Side-chain replacements in a nanobody directed at a bacterial nucleotidyltransferase domain

The site on this bacterial nucleotidyltransferase domain-containing protein posed a mixed chemical problem. Aromatic rings on a helix lay among charged side chains, beside a strand and loops bearing aspartates. A binder had to cover the rings while giving any buried polar groups a substitute for water. All structures and outcomes described here were computed, and no measurement of binding supports them.

The target sequence was: MTIKRLVLEKGKLVFEKFGIRKVILFGSVADNLCHERSDLDILVMPLSNDKYWEFRHELEEALDVPIDLYTKNDDPVIVKKILSRGETLYEI

The starting nanobody (VHH) was: QVQLVESGGGLVQPGGSLRLSCAASGFTFSTYHMNWYRQVPGQGLEWVTSIETDGSTYYADSVKGRFTVSRDNPKSTVSLQMNSLKPEDTGVYYCMAGLRSSRAGDHWGQGTQVTVSS

Predicted complex (target, then binder):
Amino acid sequence: MTIKRLVLEKGKLVFEKFGIRKVILFGSVADNLCHERSDLDILVMPLSNDKYWEFRHELEEALDVPIDLYTKNDDPVIVKKILSRGETLYEI
Amino acid sequence: QVQLVESGGGLVQPGGSLRLSCAASGFTFSTYHMNWYRQVPGQGLEWVTSIETDGSTYYADSVKGRFTVSRDNPKSTVSLQMNSLKPEDTGVYYCMAGLRSSRAGDHWGQGTQVTVSS
């Protein structure tokens, strides 16, 4: 099972619960073939600051992997790079 | 080297109060967001509350108005005042230190047992 399929299959109910409309995968993640414990780098939108820790926790429980979770409230330079270079996994 | 140590758990009657404390060492406490989670018997880990580096606090709906989180950066401690305790608050309470972006380098405590029973 690819990491992209894992995120979609196991994460979808969590995305729906929290009203996430877009999920972007980025970083070294997808084909780090030798190391399955790599952190998953994702940006999600929308997500307000008051829901950050609850959402991250529920998503980590669903995916059973550590998550480096970014939102539009992060450094604008980093956010712009993620939006331009990342792979959209989920969008509604 | 990194340690988070919870204390203050115990047995209390419904309607009672407890104050949990979490002592941190081995990292720059003031730059970490602090969190409380609980493990309820027979179900998964549940987020309870957060206090961020700027002092902003957030609470799960089930504890709003009853629990108050606070932090003391000079003492490297986070506290959870729990009032009007209910049997459904029973569980093991964990302190967690986290950074928001870029890393998932969470630091977890060992947990402290809270039992609310008549």

Residues were numbered sequentially along each chain rather than by an antibody scheme. In the starting model, the binder's H33, N35, W47, S50 and M96 surrounded the target's W53, to which E52 made a hydrogen bond. The framework residues Y37 and L45 met the target's H57, and the CDR3 loop reached from the helix to the strand. A script chose the replacements, all in the binder, and each trial was built on and compared with the best design so far, called the baseline.

The first trial combined N35Y in CDR1 with G98A and A104L in CDR3, and was predicted to disfavor binding strongly. N35 had rested against the target's W53, G98 had grazed that ring, and A104 had brushed the target's D39 and D68. The variant could not be placed reliably. All three replacements added bulk, so crowding was plausible, though no single one could be blamed.

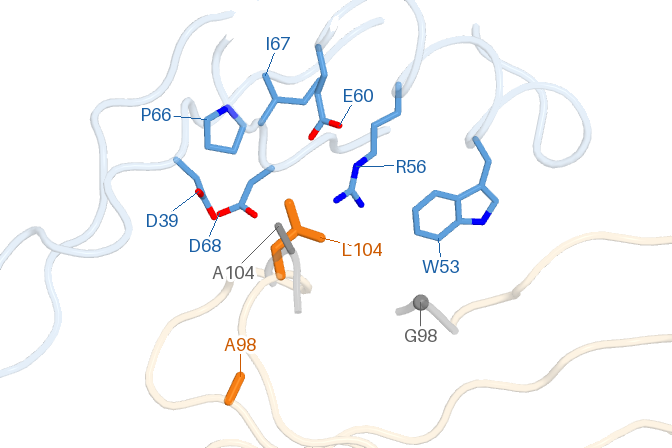
A104L and G98A near the target's D39, W53 and D68, with old side chains in gray, new ones in orange and target residues in blue. The close-ups each come from a single predicted structure, whose polar contacts are dashed; only those that persist from model to model count as bonds in the text.

With H33F and D106W, the binder was predicted to hold the target far less firmly. H33 had lain against the target's W53, and D106 in CDR3 had formed a salt bridge with the target's R56. No dependable pose emerged. Tryptophan cannot supply the negative charge for that bridge, although the loss of the polar histidine may also have mattered.

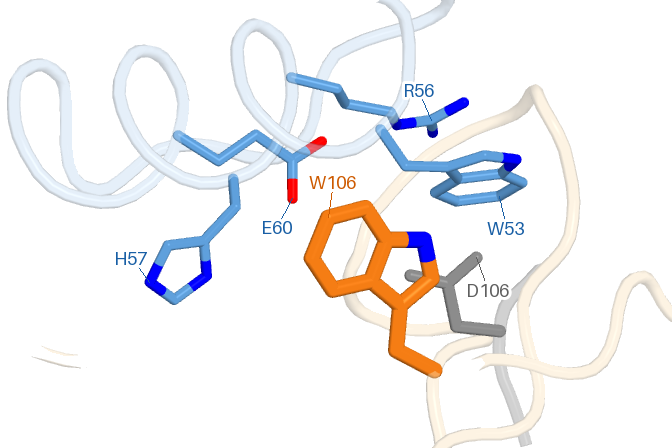
D106W with the target's W53, R56, H57 and E60.

Carrying L99T and R100E in CDR3, the binder formed a much weaker predicted interaction than the baseline. L99 had only skirted the target's W53 and R56, whereas R100 had lain along N49, Y52 and W53 and made hydrogen bonds to the first two. The variant's position was uncertain. Reversing the charge near a partly acidic surface was a possible cause, but it was not tested alone.

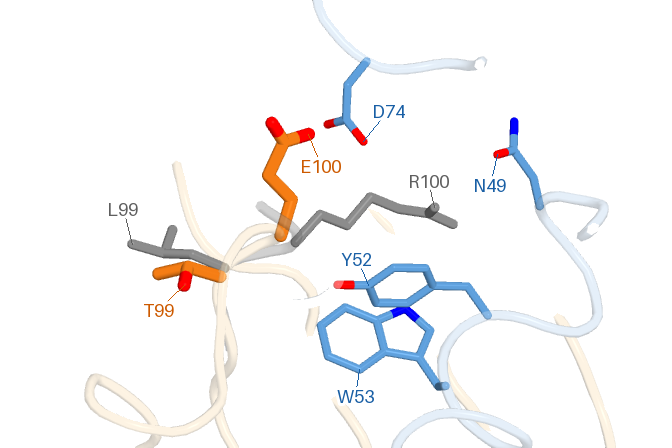
R100E and L99T, laid onto the earlier design's pose, with the target's N49, Y52, W53 and D74.

After H33W, S50I and D106W, the binder was expected to hold on far more loosely. H33 and the CDR2 residue S50 had both bordered the target's W53, and the model settled on no clear arrangement once they were enlarged. The space around the ring may have been overfilled, but the aspartate that paired with the target's R56 was also gone.

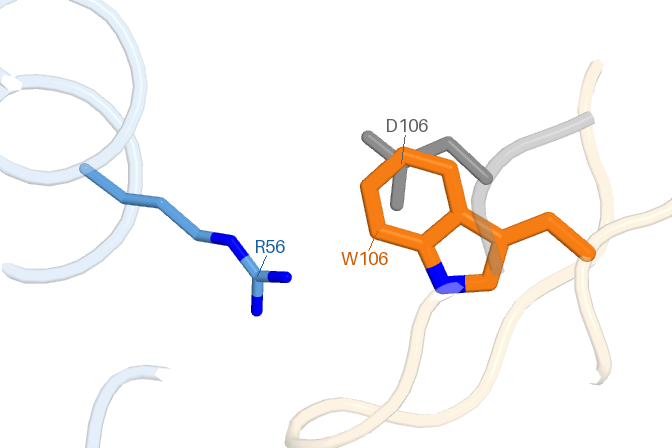
D106W beside the target's R56.

L99M rendered the binder about as sticky toward the target as before, according to the prediction. Like leucine, methionine made only glancing contact with the target's W53 and R56. Exchanging similar nonpolar side chains at the margin apparently mattered little, and leucine was retained.

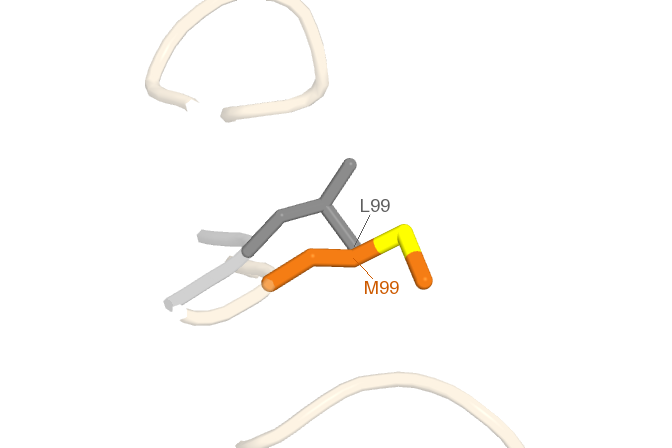
L99M, with no target residue close enough to be drawn.

Together, R100L and D106Y were predicted to disfavor binding heavily. Leucine could not reproduce the arginine side chain's hydrogen bonds to the target's N49, nor could tyrosine form a salt bridge with the target's R56. No trustworthy complex was obtained, which suggested that greater hydrophobicity was a poor exchange for one or both charges.

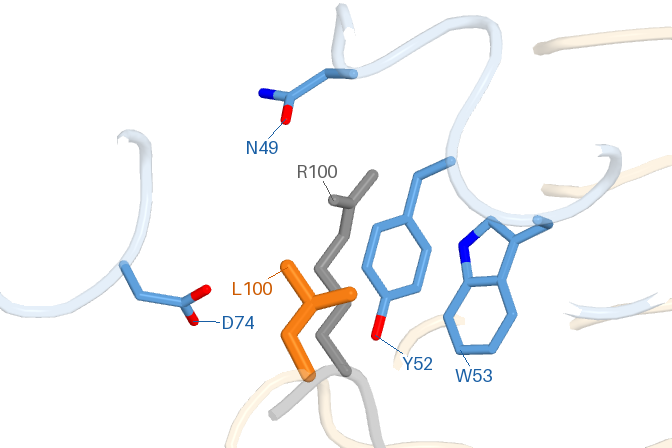
R100L with the target's N49, Y52, W53 and D74.

With Y58L, G98E and R100Y, the binder held the target much less firmly in the model. Y58 in CDR2 had leaned on the target's D50, while G98 and R100 had flanked the target's W53. The variant lacked a well-defined binding mode. A carboxylate forced against the indole ring could have been costly, as could the loss of the flexible cation at position 100.

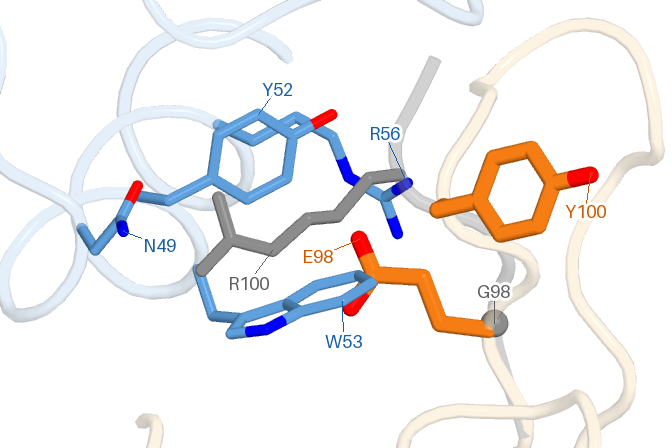
R100Y and G98E, laid onto the earlier design's pose, with the target's N49, Y52, W53 and R56.

Carrying G98A and S102L, the binder formed a predicted interaction that roughly matched the baseline's. The new methyl group at position 98 settled against the target's W53 as the binder's M96 lost contact with it, and L102 merely brushed the target's D68 and Y70. Hydrogen bonds appeared from the R100 backbone to the target's R56 and from S101 to the target's L69 backbone, without evident net benefit. Neither replacement was kept, but G98A could clearly be tolerated.

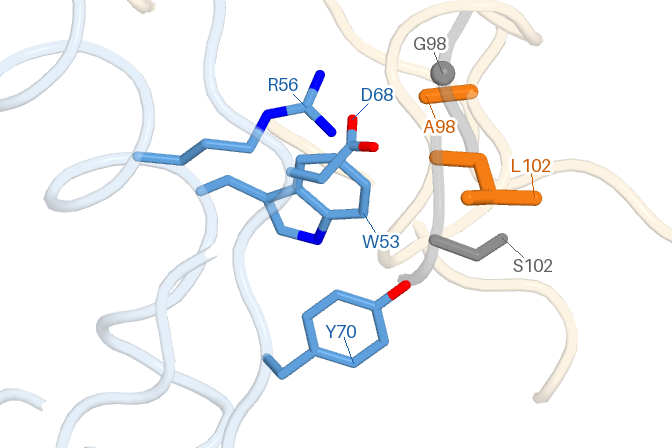
G98A and S102L with the target's W53, R56, D68 and Y70.

After Y58R, S102Y and R103Y, the predicted hold was far looser than the baseline's. Y58 had contacted the target's D50, while S102 had grazed the target's D68 and R103 had bonded to it through the backbone. No reliable pose was found. Adjacent tyrosines may have suited this acidic edge poorly, although Y58R could have contributed.

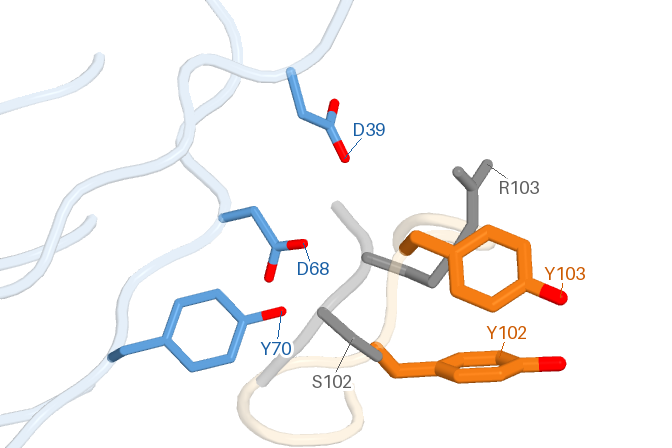
R103Y and S102Y near the target's D39, D68 and Y70.

S50N left the binder essentially no more or less sticky in the prediction. Asparagine sat against the target's W53 as serine had, so a modestly larger polar group appeared to fit without adding anything useful. The baseline was unchanged.

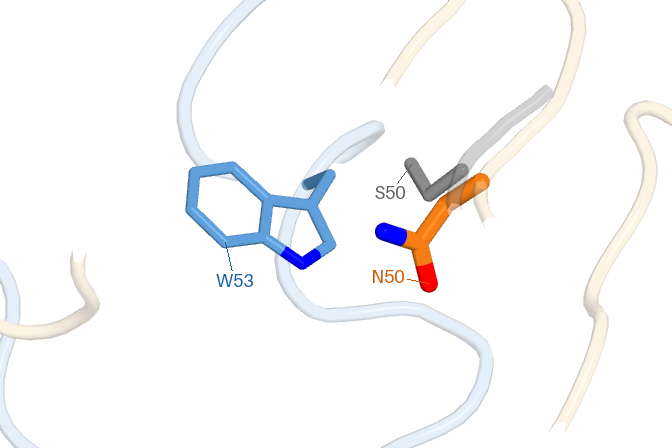
S50N beside the target's W53.

The pair Y58H and R100K was predicted to favor binding. H58 preserved the contact with the target's D50, and K100 still lay along the target's Y52 and W53, but without arginine's hydrogen bonds to N49 and Y52. The contacts therefore did not explain the gain, which could not be assigned to either replacement. Both were conservative, keeping a ring at position 58 and a long cation at 100, and both entered the baseline.

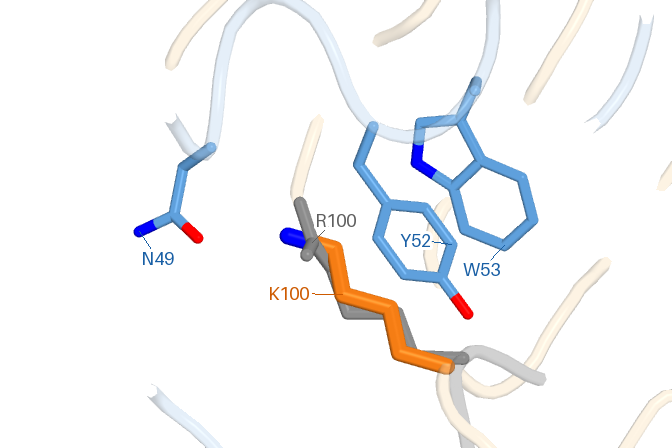
R100K with the target's N49, Y52 and W53.

With S102G, the binder was predicted to hold the target less firmly. Serine had grazed the target's D68, and glycine made only faint contacts with Y52, R56, D68 and L69. K100 gained a hydrogen bond to the target's N49 backbone, but the binder's E52 lost its bond to W53, and S101 lost its bond to Y52 and its contact with Y70. In this setting, the added flexibility seemed to unsettle the neighboring serine, and the replacement was not kept.

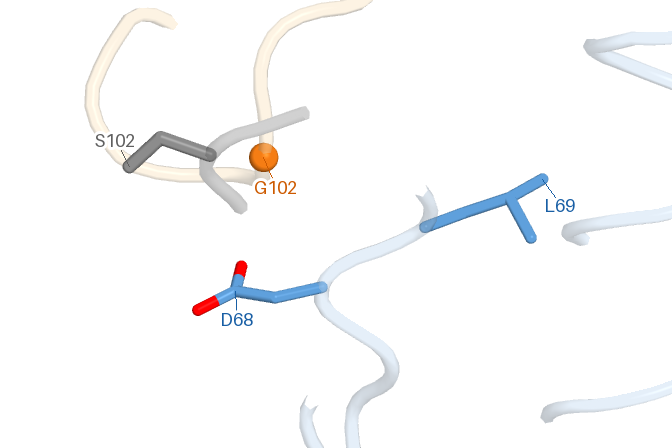
S102G near the target's D68 and L69.

Carrying S50A, G98A and S101K, the binder formed a stronger predicted interaction than the baseline. Both alanines presented methyl groups to the target's W53. K101 retained contact with the target's Y70 and hydrogen bonding to the L69 backbone, and turned serine's hydrogen bond with D74 into a salt bridge. The binder's D61 also paired with the target's K51, and the K100 backbone replaced that of position 101 in bonding to Y52, while M96 left W53 and R103 lost its backbone bond to D68. The new charge pairs offered a plausible explanation, though no replacement was isolated, and all three were carried forward.

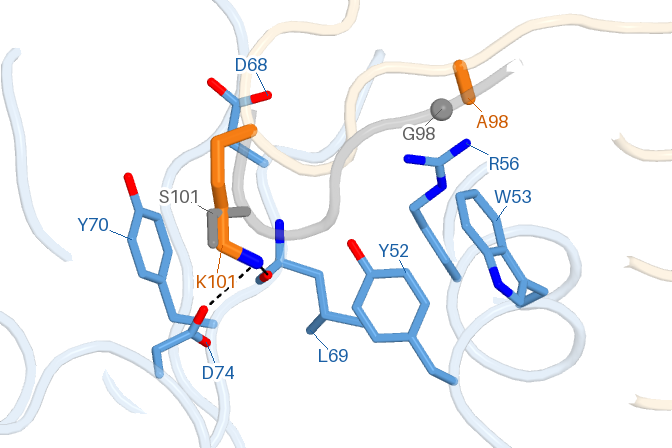
S101K and G98A with the target's Y52, W53, R56, L69, Y70 and D74.

After H33V and H58G, the binder was expected to hold on much more loosely. V33 still met the target's W53, but G58 scarcely reached D50, and the K100 backbone lost its hydrogen bond to the target's Y52. Removing both rings probably left the helix less well covered, and the histidines were retained.

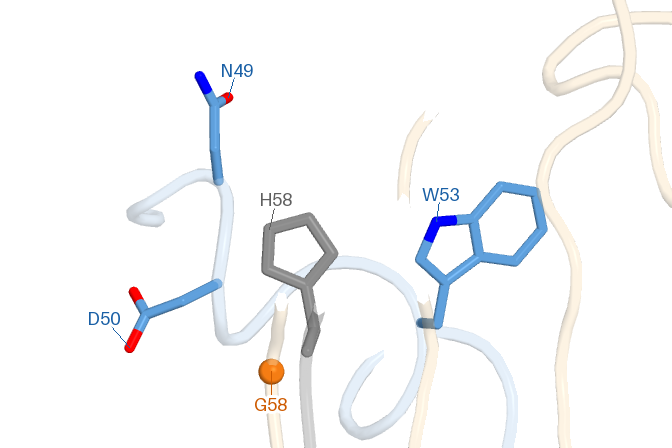
H58G near the target's N49, D50 and W53.

S102G, applied to the updated baseline, rendered the binder stickier in the prediction. Where serine had only brushed the target's D68, the glycine backbone made a hydrogen bond to it, and the L99 backbone gained one to the target's R56. The same replacement had been unfavorable before S50A, G98A and S101K. Glycine's conformational freedom thus seemed useful only in the right surroundings, perhaps once K101 anchored the loop. It joined the baseline.

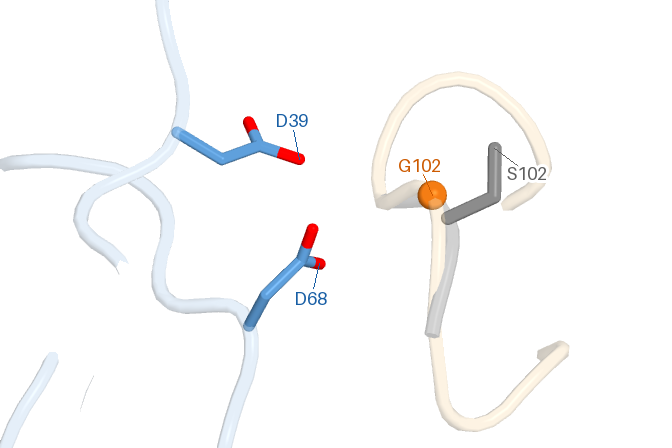
S102G with the target's D39 and D68.

G102A was predicted to disfavor binding. Alanine made no lasting contact with the target, so the backbone bond to D68 disappeared, as did that from L99 to the target's R56. R103 came to rest against D68 but did not compensate. In this version of the loop, even a methyl group appeared to hinder the backbone arrangement that glycine allowed, and glycine stayed.

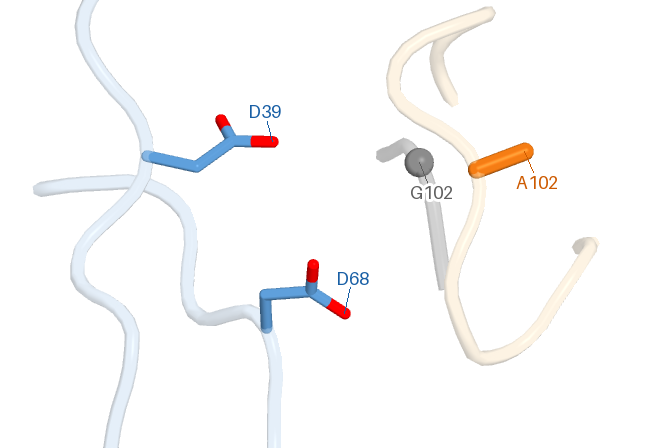
G102A with the target's D39 and D68.

With T31S in CDR1, the binder held the target about as firmly in the model. Neither threonine nor serine made persistent contact with the target, consistent with a position outside the interface. Threonine was retained.

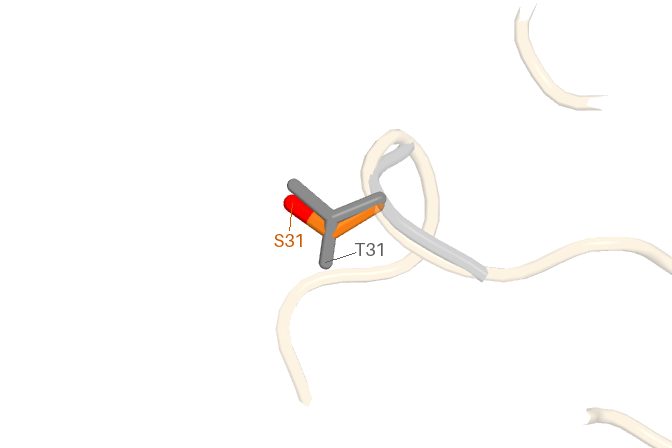
T31S, with no target residue near enough to be drawn.

Carrying K100V and K101L, the binder formed a far weaker predicted interaction than the baseline. K100 had stretched along the target's Y52 and W53, and K101 had crossed Y70 and paired with D74. The variant could not be positioned with any certainty. Lysine offers both a hydrocarbon chain and a terminal charge, and these shorter, branched residues probably lacked the necessary reach or charge.

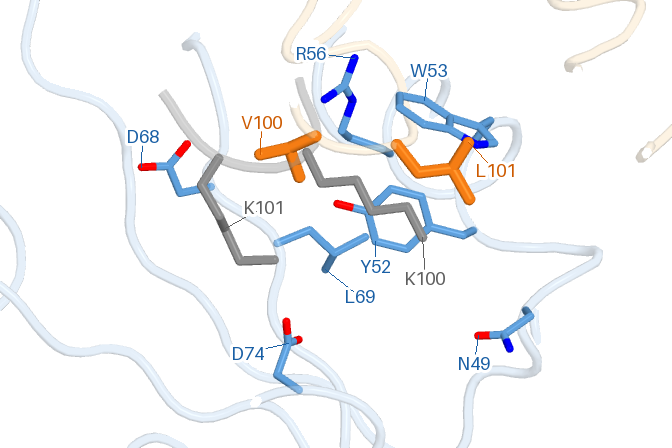
K101L and K100V, laid onto the earlier design's pose, with the target's Y52, W53, L69 and D74.

The best design overall carried S50A, Y58H, G98A, R100K, S101K and S102G. It was predicted to bind far better than the starting nanobody, and its interface was modelled with confidence.

Its sequence was: QVQLVESGGGLVQPGGSLRLSCAASGFTFSTYHMNWYRQVPGQGLEWVTAIETDGSTHYADSVKGRFTVSRDNPKSTVSLQMNSLKPEDTGVYYCMAALKKGRAGDHWGQGTQVTVSS

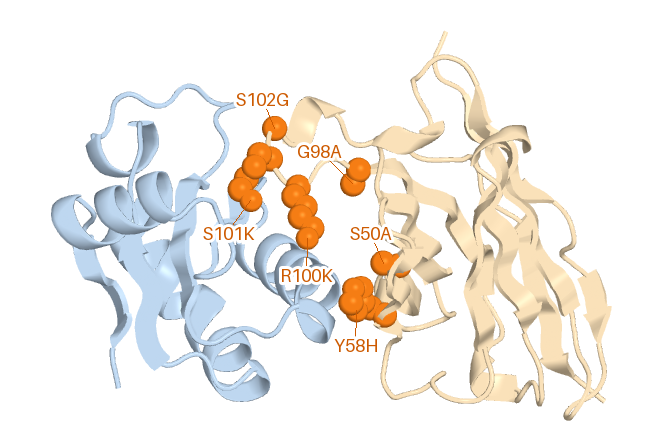
The whole final complex, with the target in pale blue, the binder in pale orange and side chains that differ from the start as orange spheres.

Taken together, the predictions favored a close enclosure of the target's W53, with the binder's H33, N35 and W47 against the ring, alanines at 50 and 98, and a hydrogen bond from E52. The binder's Y37 and L45 covered the target's H57, and histidine at 58 met N49 and D50. In CDR3, the favored side chains were lysines at 100, along the target's Y52 and W53, and at 101, reaching past Y70 to D74. Glycine at 102 allowed backbone bonding to the target's D68, but helped only after the replacements at 50, 98 and 101. The binder's D106, R103 and D61 formed salt bridges with the target's R56, E60 and K51, respectively, although R103 also lay near the like charge of R56, and the binder's K64 near that of K51.

The predictions disfavored combinations that put much larger residues around the target's W53, stripped the rings from binder positions 33 and 58, or removed the native charge at 100, 103 or 106. Because those replacements came in groups, their individual costs remained uncertain. Conservative changes at 31 and 99 made little difference. The modelled site favored compact packing around its tryptophan, bordered by complementary charges and backbone hydrogen bonds.